# Nanobody loop swaps against arsenate reductase

This site on arsenate reductase posed a mixed chemical problem. A nanobody had to fit a hydrophobic stretch of strand and its neighbouring helices while also accommodating acidic loops and backbone groups, which are costly to strip of water without a polar partner.

Target sequence: MSVSVYGIPNCDTVRKARNWLTQNNITHSFCDIRKEPLSQELLAGWLATAGSDVLLNKRSSTWRQLSPAEQQTTATADVIRLLQTYPILLKRPVLVAADSLLVGFNQQQWQQQLEVSE

Starting nanobody: EVQLVESGGGLVQPGGSLRLSCAASGITLRYTAMSWVRQAPGKGLEWIGRISFRGITTYNPSLESLVTISRDNSKNTLYLQMNSLRAEDTATYYCARGRATRYSYSVGGLKYWGQGTTVTVSS

The predicted pose of the binder on its target:
């Protein structure tokens, strides 16, 4: 059983999500998105599932510093390049399990989607 | 709190087509895999196929030419399109969901089930 969590380790929402997973006995591996670039294949899959509106952290100061053309990008290849260039633009955390994907920590959603009975 | 409600069943003539729906609440289909299963009268459960959260479909090889699974994430609804229906396709059809942390390619891993919708193929 493999659960992977992607994010930045000292981000509040990532810490909350990882603590919640531990409290519910869900083992996971962690990938620091600043230390290891996300592959095109992985990002394409996440974009196909969740869409750019869900995956892009448009409240980031980095987002506000992008050119208008970059902010208007909707093509999958261009969004992938943005997320590879500026990992902080990824909405965090992203949880990947065998049959589920979750973006951003929401405890009620995670309880229902991960089938936590407590 | 998770609810799966199938609809669209009914009487259809041999050779006909039918699209079944599965409306979900308490779960977001865009983020999870879903399966279709059927049970003919007096028979065991037969797994039809699944759609992953990435949109990748996998079918029971014996049914692959007859069925197409799709979903509409904006309506949180799963679909089963059936074509060239035969009398042996008469069954109750269920949508179902397995565990998030394990792949489900059979009936055995499925945990949440709808009440089913009945399809009768008869002239």

All structures and binding changes described here were computational predictions, not laboratory observations. Numbering is sequential along each chain and follows no antibody scheme. Each mutant was made from the parent sequence, meaning the best design up to that point.

## 1. Y31N

Tyr31 in the binder's CDR1 lay against target Ala50 and Leu101, and its backbone hydrogen-bonded to Ser100 and Leu101. Against the target, the Y31N mutant was predicted to perform far worse than the parent sequence. No reliable bound structure emerged. The small, polar asparagine probably could not cover this hydrophobic patch.

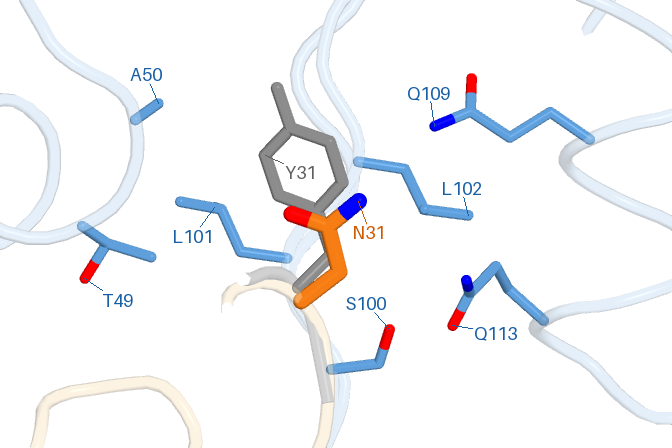
Y31N near target Ala50, Ser100 and Leu101, with the old side chain gray, the new one orange and target residues blue. Dashes in these pictures mark polar contacts in a single prediction; the text goes by what most predictions agree on, which may be fewer bonds.

## 2. Y31W

The same tyrosine, resting on target Ala50 and Leu101, became tryptophan. The binder bearing Y31W outperformed the parent sequence in the predictions, and the swap was carried forward. Trp31 kept the old contacts and added target Thr49, although binder Arg30 lost its hydrogen bond to the target's Ala50 backbone. Together with Y31N, this suggested that the patch rewarded a broad aromatic surface.

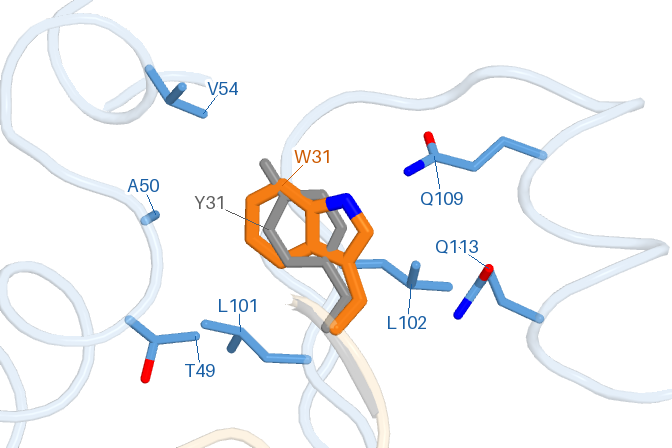
Y31W near target Thr49, Ala50 and Leu101.

## 3. R30P

Binder Arg30 leaned on target Thr49 and hydrogen-bonded to its backbone. Once R30P was introduced, the modelled interaction weakened. Proline only grazed Thr49, and binder Ala100 lost its bond to target Glu115. These losses apparently outweighed new contacts from binder Trp31 to target Val54 and Val103, and from binder Thr32 to target Asp99.

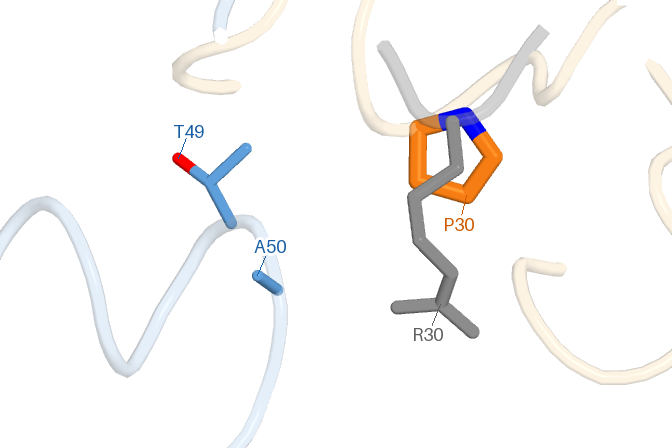
R30P beside target Thr49 and Ala50.

## 4. T28P

The backbone of binder Thr28 hydrogen-bonded to target Gln113. The T28P mutant was predicted to perform far worse than the parent sequence. It could not be placed confidently on the target. Proline lacks an amide hydrogen and restricts the backbone, either of which could have broken that bond.

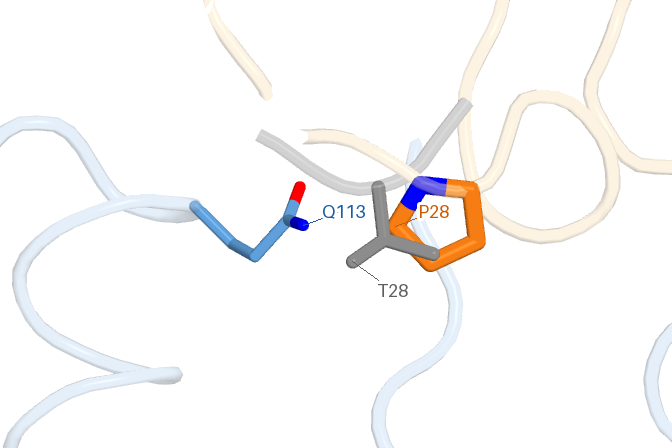
T28P beside target Gln113.

## 5. R99H

Arg99 in the binder's CDR3 rested against target Glu115. The binder bearing R99H fell far short of the parent sequence in predicted binding. Its position on the target was uncertain. Histidine, shorter and mostly neutral, was probably a poor substitute for a cation beside this carboxylate.

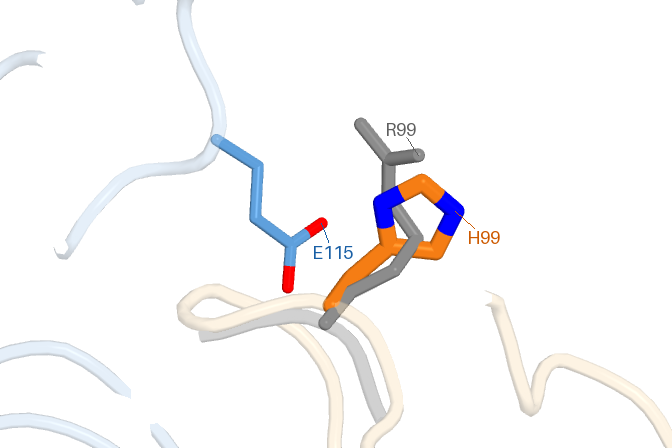
R99H beside target Glu115.

## 6. G26Q

Binder Gly26 only brushed target Gln112. Once G26Q was introduced, the computed interaction persisted essentially unaltered, and the parent sequence was retained. Glutamine made the same marginal contact, suggesting that this edge of CDR1 had room for a side chain but little use for this one.

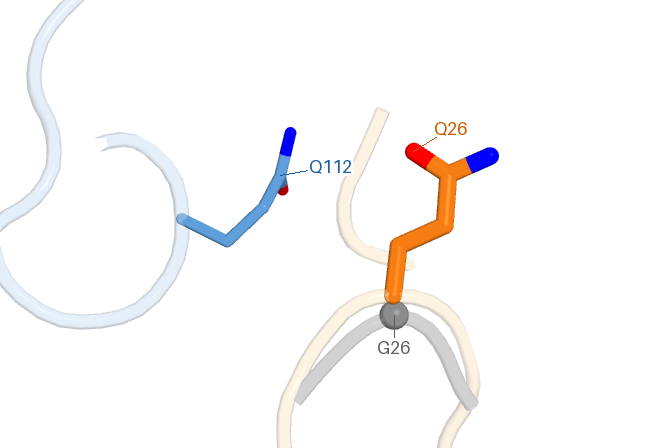
G26Q beside target Gln112.

## 7. T101A

Binder Thr101 sat against target Met1. The T101A mutant performed worse than the parent sequence in the model. Alanine still reached Met1, while binder Arg30 lost its hydrogen bond to the target's Thr49 backbone. The local contacts did not explain the decline, which may have been indirect.

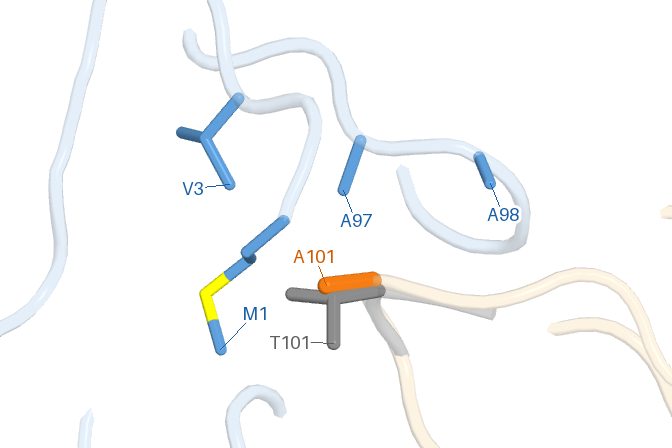
T101A near target Met1, Val3, Ala97 and Ala98.

## 8. F53L

Phe53 in the binder's CDR2 covered target Thr49, Asp99, Ser100 and Leu101. The binder bearing F53L was predicted to underperform the parent sequence. Leucine touched the same residues, perhaps less snugly. Elsewhere, binder Thr32 gained a bond to the target's Asp99 backbone, but binder Arg99 lost its packing against target Glu115, which may have contributed.

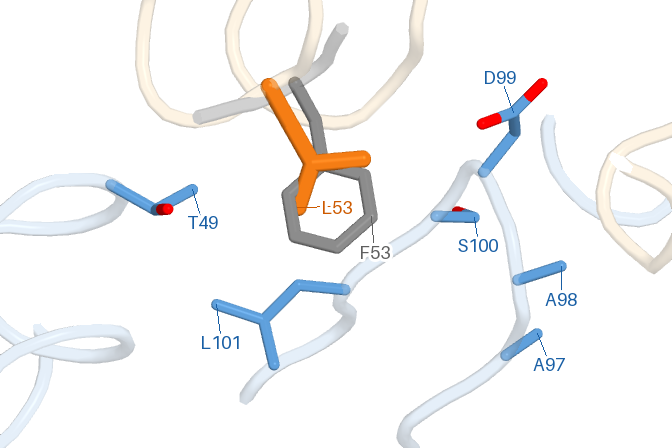
F53L near target Thr49, Asp99, Ser100 and Leu101.

## 9. A100E

Binder Ala100 nestled against target Leu114, with backbone hydrogen bonds to target Asp99 and Glu115. Once A100E was introduced, the predicted interaction weakened sharply. No dependable complex was obtained. Glutamate probably crowded a close-fitting position while placing negative charge between two acids.

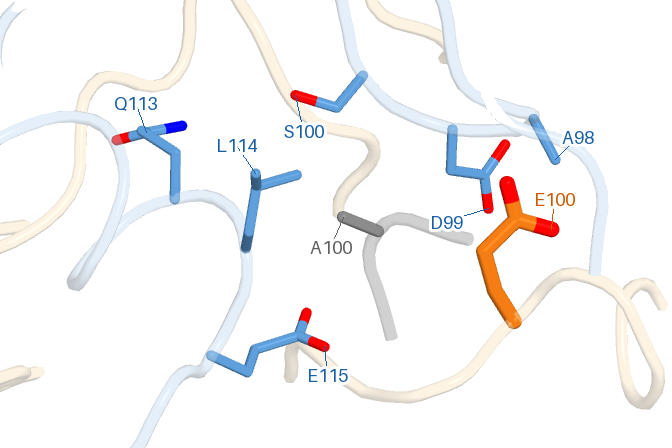
A100E overlaid on the parent's pose, near target Asp99, Leu114 and Glu115.

## 10. S104K

Binder Ser104 hydrogen-bonded through its backbone to target Asp99. Against the target, the S104K mutant was computed to perform far worse than the parent sequence. Its binding mode was unresolved. Although lysine complements aspartate in charge, its length may have prevented the close approach that the backbone bond required.

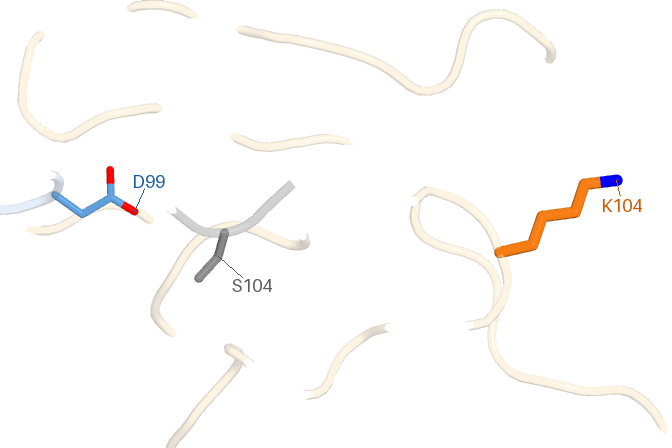
S104K overlaid on the parent's pose, beside target Asp99.

## 11. G98N

Binder Gly98 made only glancing contact with target Glu115. The binder bearing G98N underperformed the parent sequence in the predictions. Asparagine skimmed target Asp99 and Glu115, and binder Arg97 and Tyr103 gained contacts. However, hydrogen bonds from binder Arg30 to target Thr49 and from binder Ser104 to target Asp99 disappeared. Replacing glycine may have shifted the loop into a poorer fit.

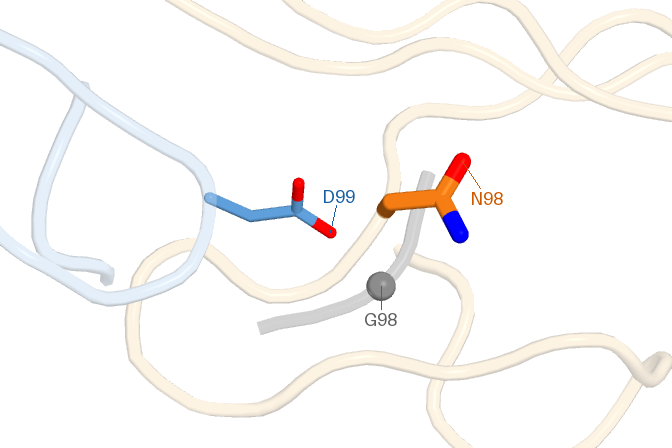
G98N near target Asp99.

## 12. Y103D

Binder Tyr103 lay against target Ala98. Once Y103D was introduced, the modelled interaction weakened greatly. No trustworthy arrangement of the two chains was found. The swap removed an aromatic surface and probably introduced repulsion from the adjacent target Asp99.

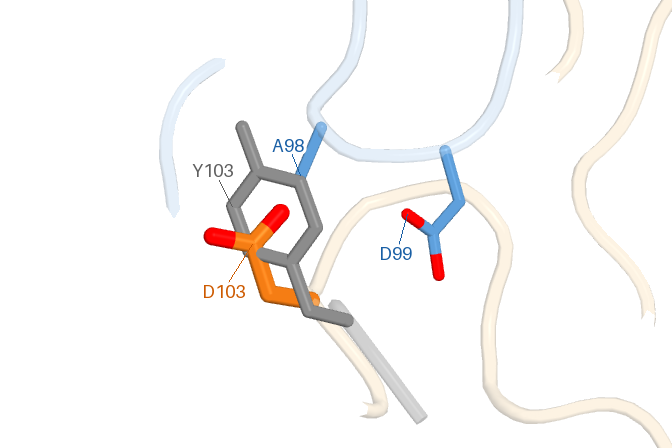
Y103D beside target Ala98 and Asp99.

## 13. R97H

Binder Arg97 formed a salt bridge with target Glu115 and hydrogen-bonded to the target's Gln113 backbone. The R97H mutant was predicted to perform far worse than the parent sequence. It had no well-defined bound position. Histidine likely lacked both the reach and the charge to maintain those links.

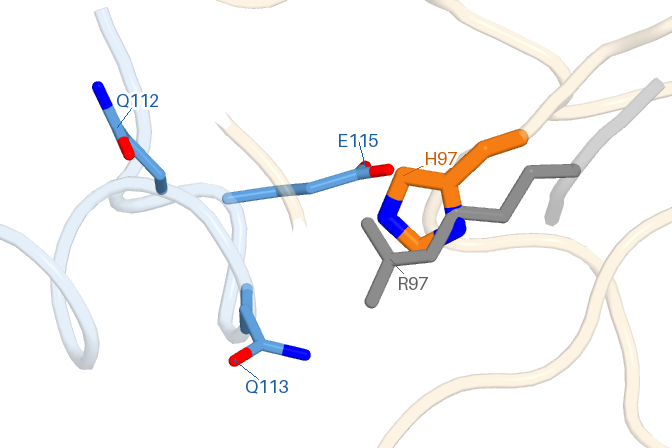
R97H near target Gln112, Gln113 and Glu115.

## 14. F53P

Binder Phe53, in contact with target Thr49, Asp99, Ser100 and Leu101, became proline. The binder bearing F53P was predicted to outperform the parent sequence, and the swap was kept alongside Y31W. Proline retained only the Asp99 contact, and binder Thr101 left target Met1, but the backbone of binder Arg54 gained a hydrogen bond to target Thr49. Since leucine had preserved more contacts yet fared worse, the benefit plausibly came from proline's effect on loop shape.

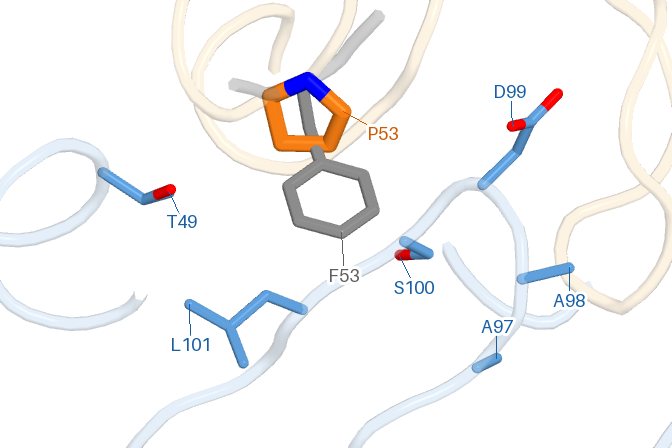
F53P near target Thr49, Asp99, Ser100 and Leu101.

## 15. G108S

Gly108 in the binder's CDR3 had no persistent contact with the target. Once G108S was introduced, the computed interaction weakened severely. The complex could not be modelled with confidence, and direct contacts offered no explanation. The loop may have needed a backbone turn or tight internal fit that favored glycine.

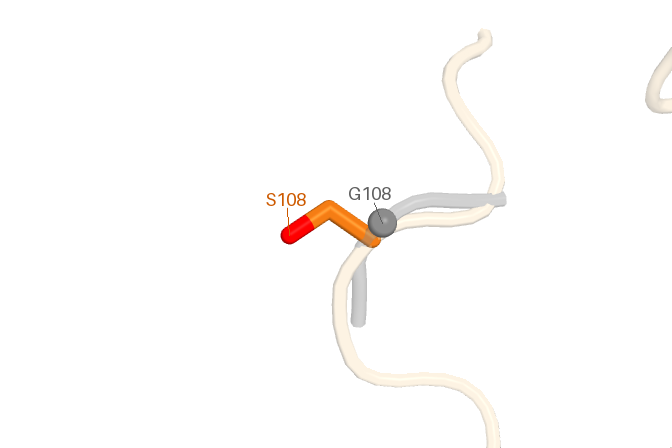
G108S overlaid on the parent's pose, with no target residue close enough to draw.

## 16. S52D

Ser52 in the binder's CDR2 also lacked a lasting target contact. The S52D mutant was predicted to perform far better than the parent sequence and replaced it. Asp52 made no steady contact either, but binder Arg30 and Pro53 now packed against target Thr49, and Pro53 added a backbone hydrogen bond to it. Aspartate may have organized the loop from within, perhaps through nearby binder arginines.

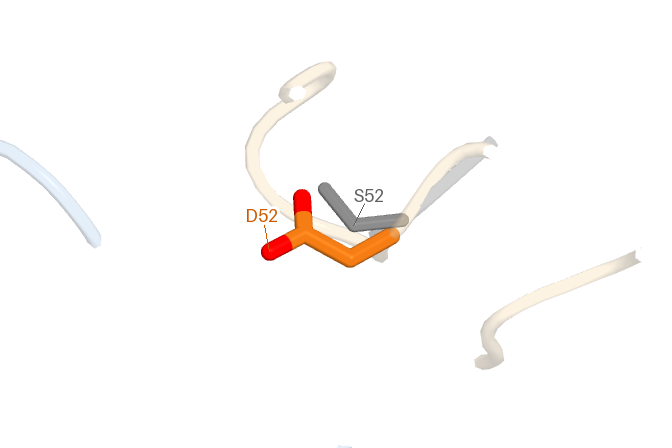
S52D, with no target residue close enough to draw.

## 17. A33R

Binder Ala33 sat against target Asp99, and their backbones were hydrogen-bonded. The binder bearing A33R underperformed the parent sequence by a wide predicted margin. No convincing bound structure remained. As with S104K, a long cation probably could not fit where the binder's backbone approached this acid.

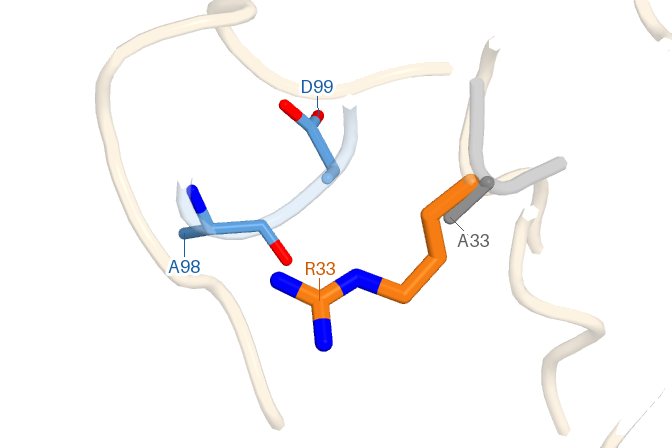
A33R beside target Ala98 and Asp99.

## 18. Y103T

Binder Tyr103, resting on target Ala98, became threonine. Once Y103T was introduced, the predicted interaction weakened. Threonine instead touched and hydrogen-bonded to target Asp99, while binder Ser104 lost its backbone and side-chain bonds to that residue. Both swaps at position 103 suggested that a small polar group could not replace the ring against Ala98.

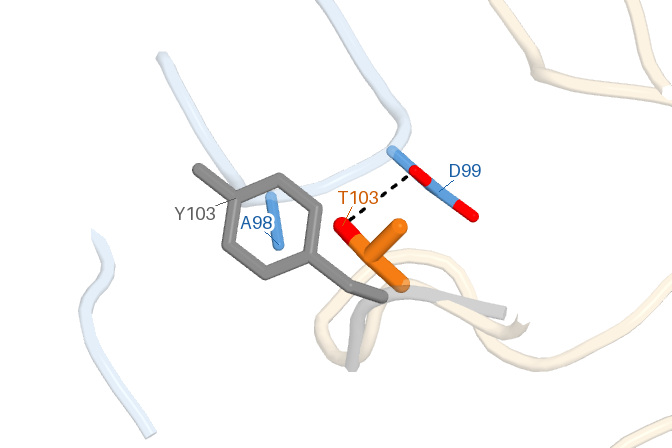
Y103T beside target Ala98 and Asp99.

## The resulting design and what the predictions favored

The best design carried Y31W/S52D/F53P. It was predicted to bind far better than the starting nanobody, with a confidently modelled interface.

Final nanobody: EVQLVESGGGLVQPGGSLRLSCAASGITLRWTAMSWVRQAPGKGLEWIGRIDPRGITTYNPSLESLVTISRDNSKNTLYLQMNSLRAEDTATYYCARGRATRYSYSVGGLKYWGQGTTVTVSS

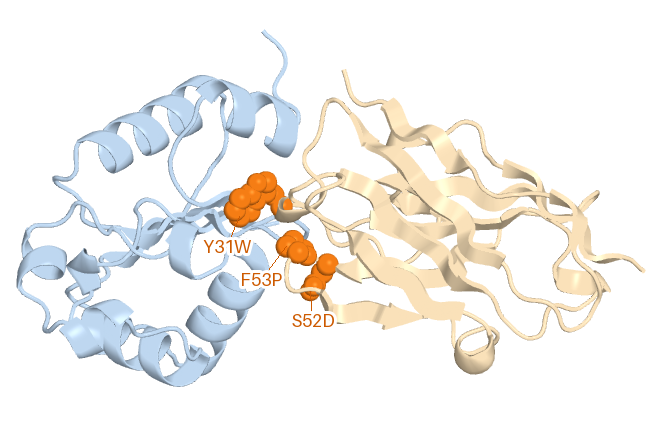
The final complex, with the target pale blue, the binder pale orange and the Y31W/S52D/F53P side chains as orange spheres.

The predictions favored a large aromatic at binder position 31, where tryptophan ultimately contacted target Thr49, Ala50, Leu101 through Val103, and Gln113. In CDR2 they favored Asp52 with Pro53, which apparently presented the loop's backbone to target Thr49, alongside binder Arg30.

Around the target's acids, the favored arrangement combined charge with close backbone contact. Binder Arg97 and Arg99 formed salt bridges with target Glu115. Target Asp99 paired with binder Arg50, which was never varied, and hydrogen-bonded to the small binder residues Ala33, Ala100 and Ser104.

The predictions also favored keeping binder Thr101, the aromatic Tyr103 and the glycines at 98 and 108. They argued against proline at 28 or 30, histidine at 97 or 99, and long charged side chains at 33, 100 or 104, even where the charge looked complementary.